Substitutions in a minibinder against a Bacteroidota alpha-ribazole phosphatase

The target, alpha-ribazole phosphatase from Bacteroidota, had this sequence: MNLTLIRHTSVDVERGVCYGQTDVALSSSFHTEAAQVADKLRSRTFDRIYSSPLSRCLRLADYCGYPDAITDPRLMEMNFGAWEMKKFDEITDPRLQYWFDDYMNVAPTAGESAMQQRRRFIDFTESLRRSLPSSASVAAFTHGGILVHALNAFSGKNYDELFRAVPPYGSVIEVNI

The 65-residue minibinder started from this one: QNQYDPNEPSVTIEERKEIKAELDKILEERLAAAGGEGAKKVIAEYMKPLKILNKLFLNYISRAI

This is the structural model for those sequences.
């Protein structure tokens, strides 16, 4: 089954701020970036279209011609819990040090770990395989964290390789699930 | 925010693990030698490079988040 994943466009958030699942504003460059994404998708057809429920994904999906994209919370960015909208340099939570030591398995306070995010994305892909023919083509508007997990799980890339070359804002990638 | 910049200093997951293990080994040795007095100073000398290491790791991981 073909899964096309689209990373939302640039956001209006100061560098070093953890925003996670907070519904932050898009950059003023949205129209320009979204037009480039729409151009990448122009020749493609999809049997089903999903989106993260966060507005930065829904607005891009709407711009690309998919105002009726099915929302699924399993497509959301990692939940940073009590750390959201703080600069990492300003977080005094003792748990931050444990998170630095093992960010894949340690959850931020009231949040989720990277591995918990990966698990919900994999569950989403399994639900697609149960509900659609193996020949189906699916699109999902989502976030950078989900693209990294998808490339790890379905393209054989390790996390260090992926973090060296993360797909930028407005990227379109394809995986076979 | 999500663009890879090769000029931005960073450390990978594996590099952080290795450097952190060296810092922890040094801390353990110096705490044992300090005999309880001066432990505050030894911890302060450990926390400075640890803070720098965590910043370099954030520069790496924040590319995706």
């Amino acid at each position: 089954m073909n899964l096309t994943l689209i990373r939302h466009t640039s956001v209006d958030v100061e560098r070093g701020v953890c925003y996670g699942q907070t519904d932050v504003a898009l950059s003023s460059s949205f129209h320009t970036e979204a037009a480039q994404v729409a151009d990448k998708l122009r020749s493609r057809t999809f049997d089903r279209i999903y989106s993260s429920p966060l507005s930065r994904c829904l607005r891009l999906a709407d711009y690309c011609g998919y105002p009726d994209a099915i929302t699924d919370p399993r497509l959301m960015e990692m939940n940073f819990g009590a750390w959201e909208m703080k600069k990492f340099d300003e977080i005094t939570d003792p748990r931050l040090q444990y998170w630095f030591d093992d960010y894949m398995n340690v959850a931020p306070t009231a949040g989720e770990s990277a591995m918990q995010q990966r698990r919900r994305f994999i569950d989403f892909t399994e639900s697609l395989r149960r509900s659609l023919p193996s020949s189906a083509s699916v699109a999902a508007f989502t976030h950078g964290g989900i693209l990294v997990h998808a490339l790890n799980a379905f393209s054989g890339k390790n996390y260090d390789e992926l973090f060296r070359a993360v797909p930028p804002y407005g990227s379109v990638i394809e995986v076979n699930i | 925010q999500n663009q890879y910049d090769p000029n931005e200093p960073s450390v990978t997951i594996e590099e952080r693990k290795e450097i952190k293990a060296e810092l922890d080994k040094i801390l353990e040795e110096r705490l044992a030698a300090a005999g309880g007095e001066g432990a505050k100073k030894v911890i302060a000398e450990y926390m400075k490079p640890l803070k720098i290491l965590n910043k370099l790791f954030l520069n790496y991981i924040s590319r995706a988040i």

The site combined an aromatic surface, formed by target F80, F88, W99, F100, Y103 and F163, with polar residues including Q97, D101, D160 and R164. The binder's second helix lay against the aromatics, its first helix reached target F100, D101 and D160, and its N-terminal loop touched target P168. All structures and binding effects here are computed estimates, and only experiment could confirm them.

The first round tried Y4H, which on its own appeared binding-neutral in the prediction. Y4, in the binder's N-terminal loop, had only grazed target R164, and histidine made no lasting contact, so there was probably little to lose. The starting design remained the running best.

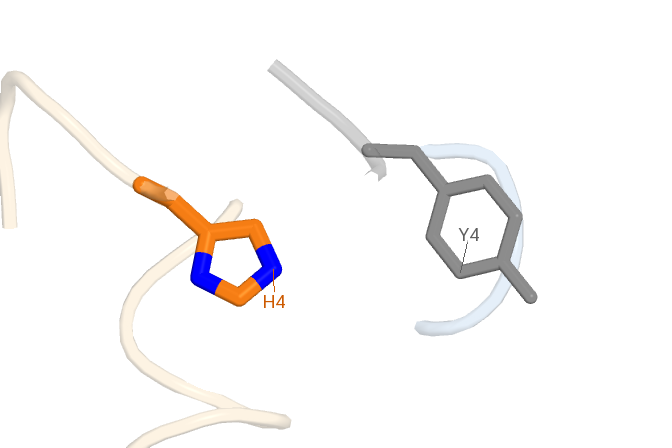
Y4H, with no target residue near enough to draw; the close-ups show old side chains in gray, new ones in orange and target residues in blue. Here and below, any dashes link polar atoms that lie close in one sampled model; the text goes by what most predictions agree on, which may be fewer bonds.

With R16Y, in the binder's first helix, affinity for the target was predicted to rise. Arginine had packed against target F100, hydrogen-bonded to its backbone and formed a salt bridge with target D101. Tyrosine gave up those polar contacts, kept the packing and hydrogen-bonded to target Q97. A rigid ring with a polar tip may suit the space between F100 and Q97 better than a flexible charged chain. R16Y was carried forward.

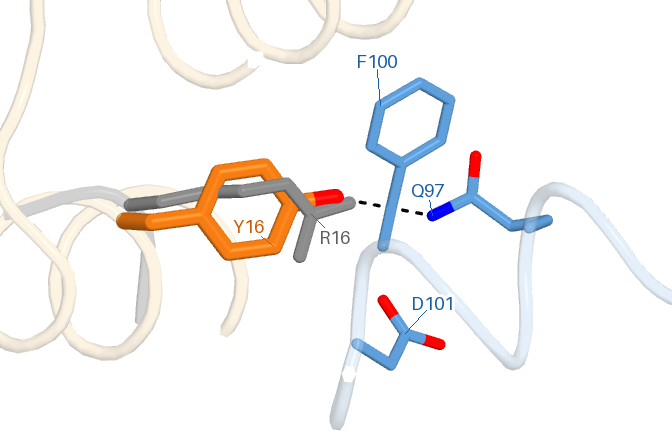
R16Y beside target Q97, F100 and D101.

A variant combining N54W and R63E, both in the second helix, was expected to bind far more weakly than the running best. Binder N54 had hydrogen-bonded to target Q97 and rested on F100, while binder R63 had bonded to the backbone of target F163 and lain against V166. The variant could not be placed reliably on the target. Tryptophan might have crowded its site and glutamate might have lost the backbone bond, but this round could not separate them. Both were dropped.

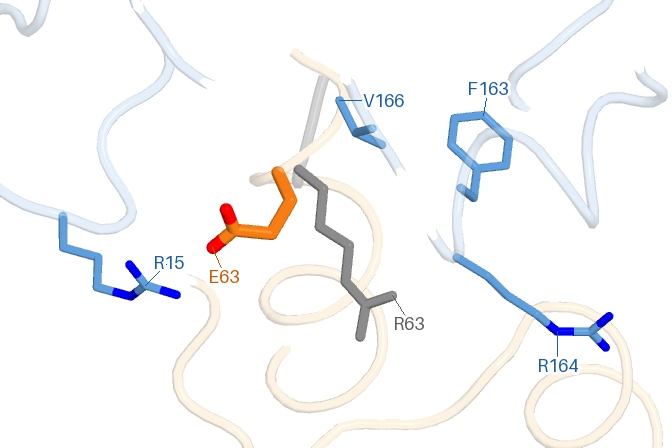
R63E, one of the pair, with target R15, F163, R164 and V166.

Carrying Y60R, the binder formed a predicted interaction that roughly matched that of the running best. This second-helix tyrosine had hydrogen-bonded to the side chain and backbone of target D160 and packed against D160, F163 and R164. Arginine kept the packing on F163 and R164 but brought its positive charge close to R164, and binder R63 lost its bond to the target backbone. The level outcome suggested that the tyrosine's hydrogen bonds were dispensable. Y60R was not kept.

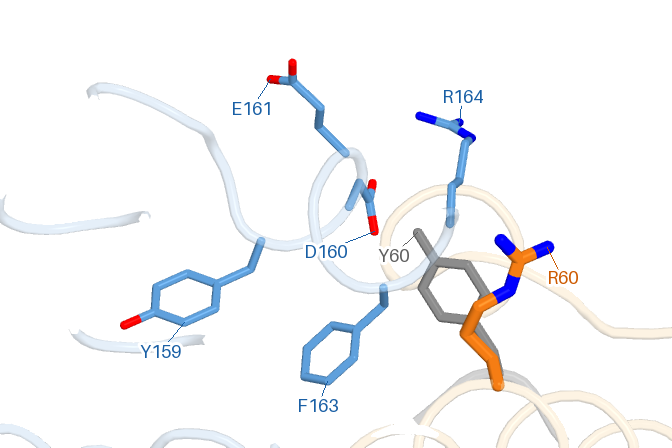
Y60R near target Y159, D160, E161, F163 and R164.

K20H was predicted to be detrimental to binding, relative to the running best. The lysine, a turn along the first helix from binder Y16, had formed a salt bridge with target D101. Histidine still reached D101, but with only a hydrogen bond. Being shorter and mostly uncharged at neutral pH, it was probably a poorer partner for the carboxylate. K20 stayed.

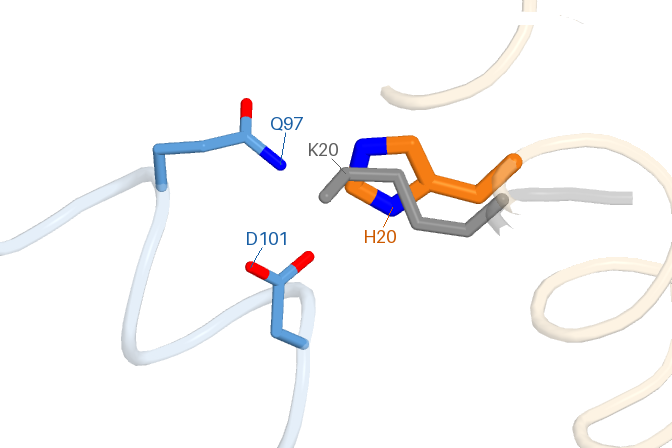
K20H with target Q97 and D101.

Grafting Y16M onto the running best greatly loosened its modelled grip on the target. Binder Y16 had bonded to target Q97 and packed against F100. Methionine has neither a ring nor a hydroxyl, but the variant gave no dependable structure of the complex, so the cause of so large a drop remained uncertain. It was discarded.

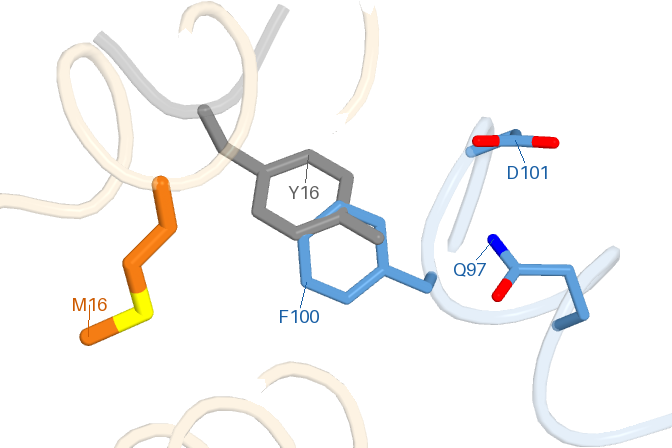
Y16M with target Q97, F100 and D101.

Taken together, Y16T and Y60W appeared to disfavor binding strongly in the prediction. Again the binder found no well-defined position. Threonine was probably too short to reach target Q97 and F100 as Y16 had, and tryptophan may have been too bulky for the place Y60 held beside target D160, F163 and R164. Either or both could have been responsible, and neither was kept.

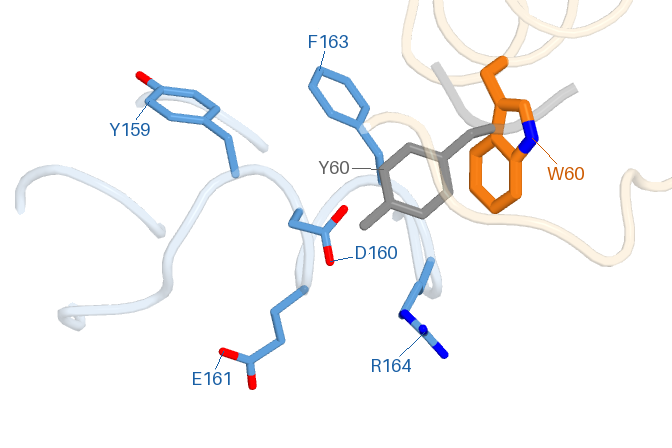
Y60W, one of the pair, among target Y159, D160, E161, F163 and R164.

When the binder carried E14S and Y16E, its predicted affinity held about steady. Serine kept the bond from the binder's backbone at position 14 to target D160 and added a side-chain bond to it. Glutamate at 16 lost the contacts with target Q97 and F100 and sat near the like-charged D101, while binder I13 and Y60 each lost a contact with D160. Serine may have offset these losses, but it was never tried alone. The running best stood.

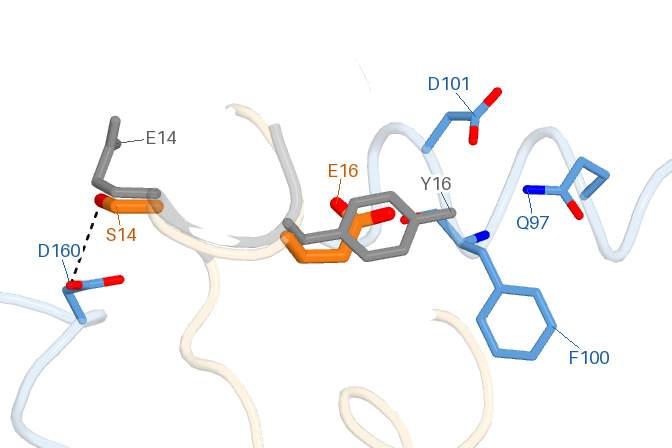
E14S and Y16E with target Q97, F100, D101 and D160.

The I65F variant was expected to bind the target more tightly than the running best. At the binder's C-terminus, isoleucine had packed only on target F80. Phenylalanine touched both F80 and W99, and its backbone hydrogen-bonded to target Y19. The larger, flat side chain plausibly covered more of this aromatic pocket. I65F joined R16Y in the running best.

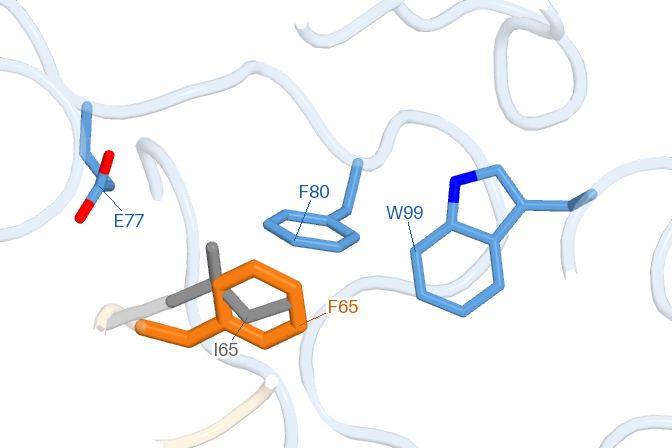
I65F with target E77, F80 and W99.

With E18I and Y60L, the modelled interaction was stronger than that of the running best. Binder position 18, in the first helix, made no lasting target contact before or after. Leucine at 60 gave up the contacts with target D160 but still packed on F163 and R164, as arginine had. Elsewhere, binder N2 gained contacts with target S10 and V11, binder Y4 settled against target V166, and binder E14 no longer put its charge near target D160. Compact packing at 60 may have let the binder seat better, though an indirect effect of I18 could not be excluded. Both were carried forward.

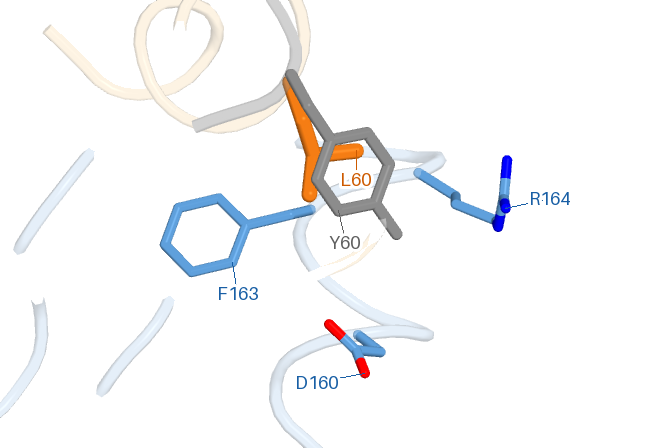
Y60L, one of the pair, with target D160, F163 and R164.

M47Q with F57L, both in the second helix, was likely neutral for binding by the computed comparison. Neither methionine nor glutamine at 47 held a contact with the target. Binder F57 had packed against target F100 and Y103, whereas leucine merely brushed F100. The contacts did not explain why that loss cost so little. The pair was set aside.

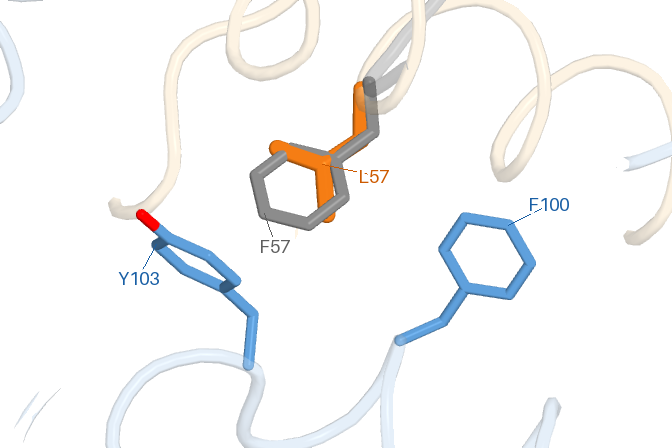
F57L, one of the pair, beside target F100 and Y103.

Adding I13N and L58Y left the running best's predicted grip about unchanged. In the first helix, asparagine kept the bond from the binder's backbone to target D160 but traded packing on D160 and F163 for Y103. In the second, tyrosine kept leucine's contacts with target F88, W99 and F100, and also touched target G16 and bonded to its backbone. Binder T12 and N54 gained contacts, while binder N2 and Y4 lost some and binder E14 again neared the charge of target D160. Gains and losses may have cancelled, and neither substitution was kept.

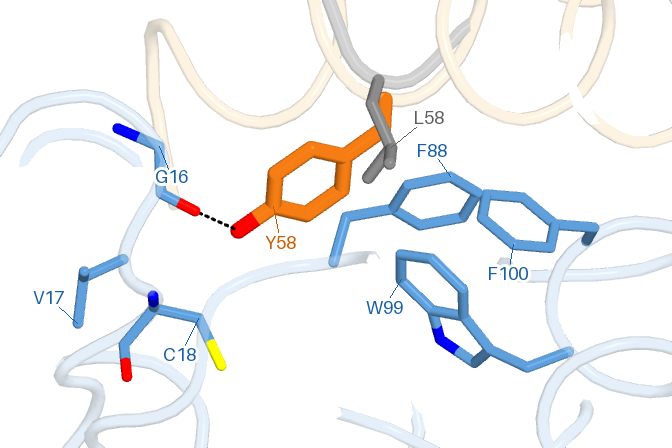
L58Y, one of the pair, with target G16, V17, C18, F88, W99 and F100.

Taken on its own, R63E appeared to disfavor predicted binding by a wide margin. Glutamate preserved the bond from the binder's backbone to target R7 and the packing on V166, but lost arginine's hydrogen bonds to the backbone of target F163 and R164. Binder N2 and Q3 also lost contacts, although binder F65 regained its bond to target Y19. Arginine can donate hydrogen bonds to backbone carbonyls and glutamate cannot, which probably explained the drop and may also have accounted for the result with N54W. R63 stayed.

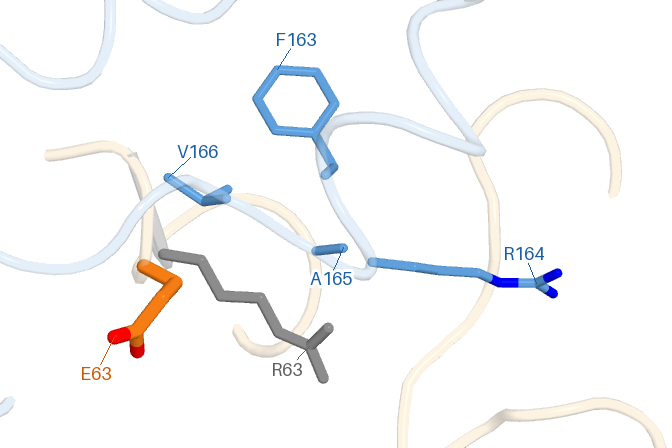
R63E with target F163, R164, A165 and V166.

With L58F, the binder's affinity was predicted to fall. Phenylalanine kept leucine's contacts with target F88 and F100 and reached target G16, but lost W99. Binder F65 picked up packing on target M78, G145 and F163, while binder N2 lost its bond to target V11 and binder Y4 left target V166. The ring may have shifted the binder without supplying the backbone bond that tyrosine had made. L58 stayed.

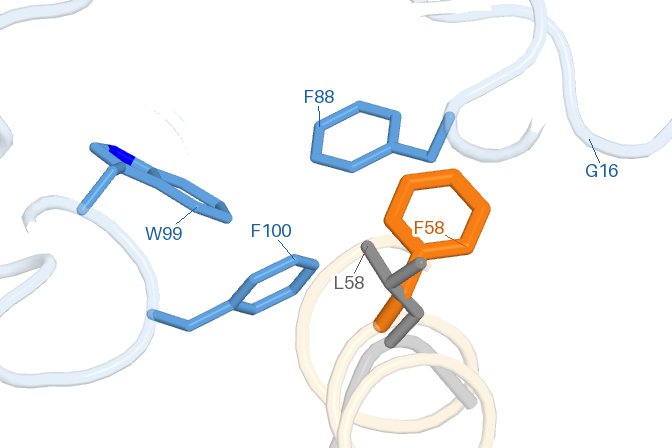
L58F with target G16, F88, W99 and F100.

The S10Y variant, altered in the binder's N-terminal loop, was expected to bind about as tightly as the running best. Serine had scarcely reached target R164. Tyrosine packed against it, while binder N2 lost its packing on the target's own S10. This looked like an even exchange of peripheral contacts, and it was not adopted.

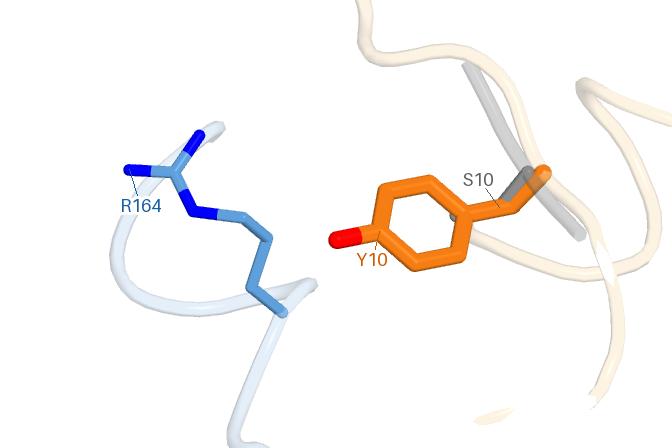
Binder S10Y beside target R164.

Carrying L58E and I61L, the binder formed a computed interaction comparable to that of the running best. Leucine at 61, in the second helix, packed on target W99, Y103 and F163 just as isoleucine had. Glutamate at 58 still touched target F88 and F100 but lost W99 and approached the like-charged D89, and binder N2 and Y4 lost contacts. These losses resembled those with L58F, so the contacts alone did not explain the different outcomes. The pair was not kept.

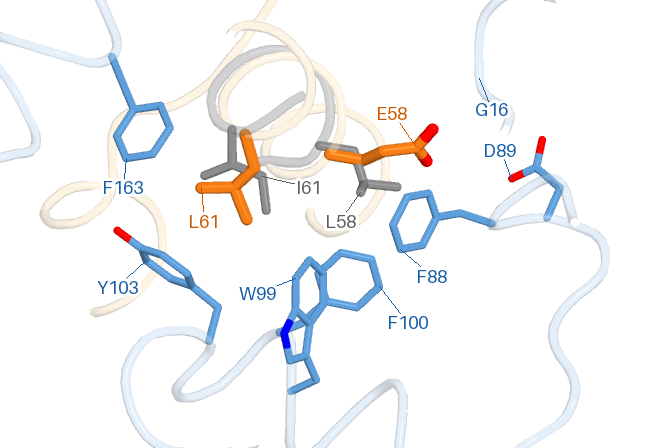
L58E and I61L with target G16, F88, D89, W99, F100, Y103 and F163.

The best design overall carried R16Y, E18I, Y60L and I65F. It had a confidently modelled interface and was predicted to bind far better than the start.

Its sequence was: QNQYDPNEPSVTIEEYKIIKAELDKILEERLAAAGGEGAKKVIAEYMKPLKILNKLFLNLISRAF

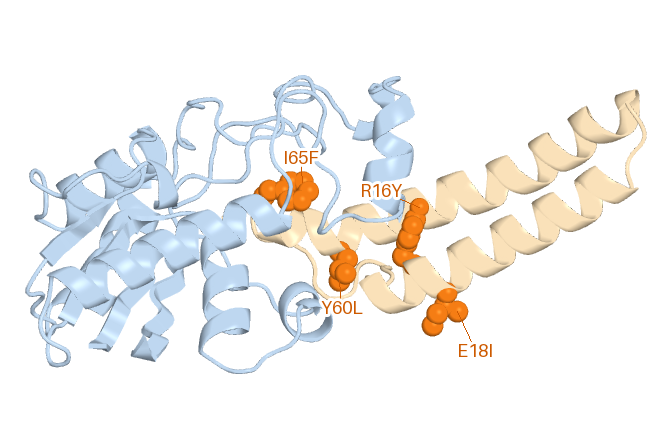
The final complex, with the target in pale blue, the binder in pale orange and the side chains that differ from the start as orange spheres.

Against this target, the predictions favored a hydrophobic second-helix face, with binder F57, L58, L60, I61 and A64 covering target F88, W99, F100, Y103 and F163. They favored a terminal phenylalanine, which in the final model lay against target F80 and F88, and tyrosine at binder position 16 between target Q97 and F100. The best-supported charged residues were binder R63, bonded to the backbone of target F163 and R164, and binder K20, paired with target D101. Leucine at 60 was favored only in company with I18, and binder positions 4 and 10 tolerated the changes tried.

The predictions argued most strongly against glutamate at binder position 63 and methionine at 16, and also against histidine at 20 and phenylalanine at 58. Tryptophan at 54 or 60 and threonine at 16 remained suspect, having appeared only in pairs predicted to bind far more weakly.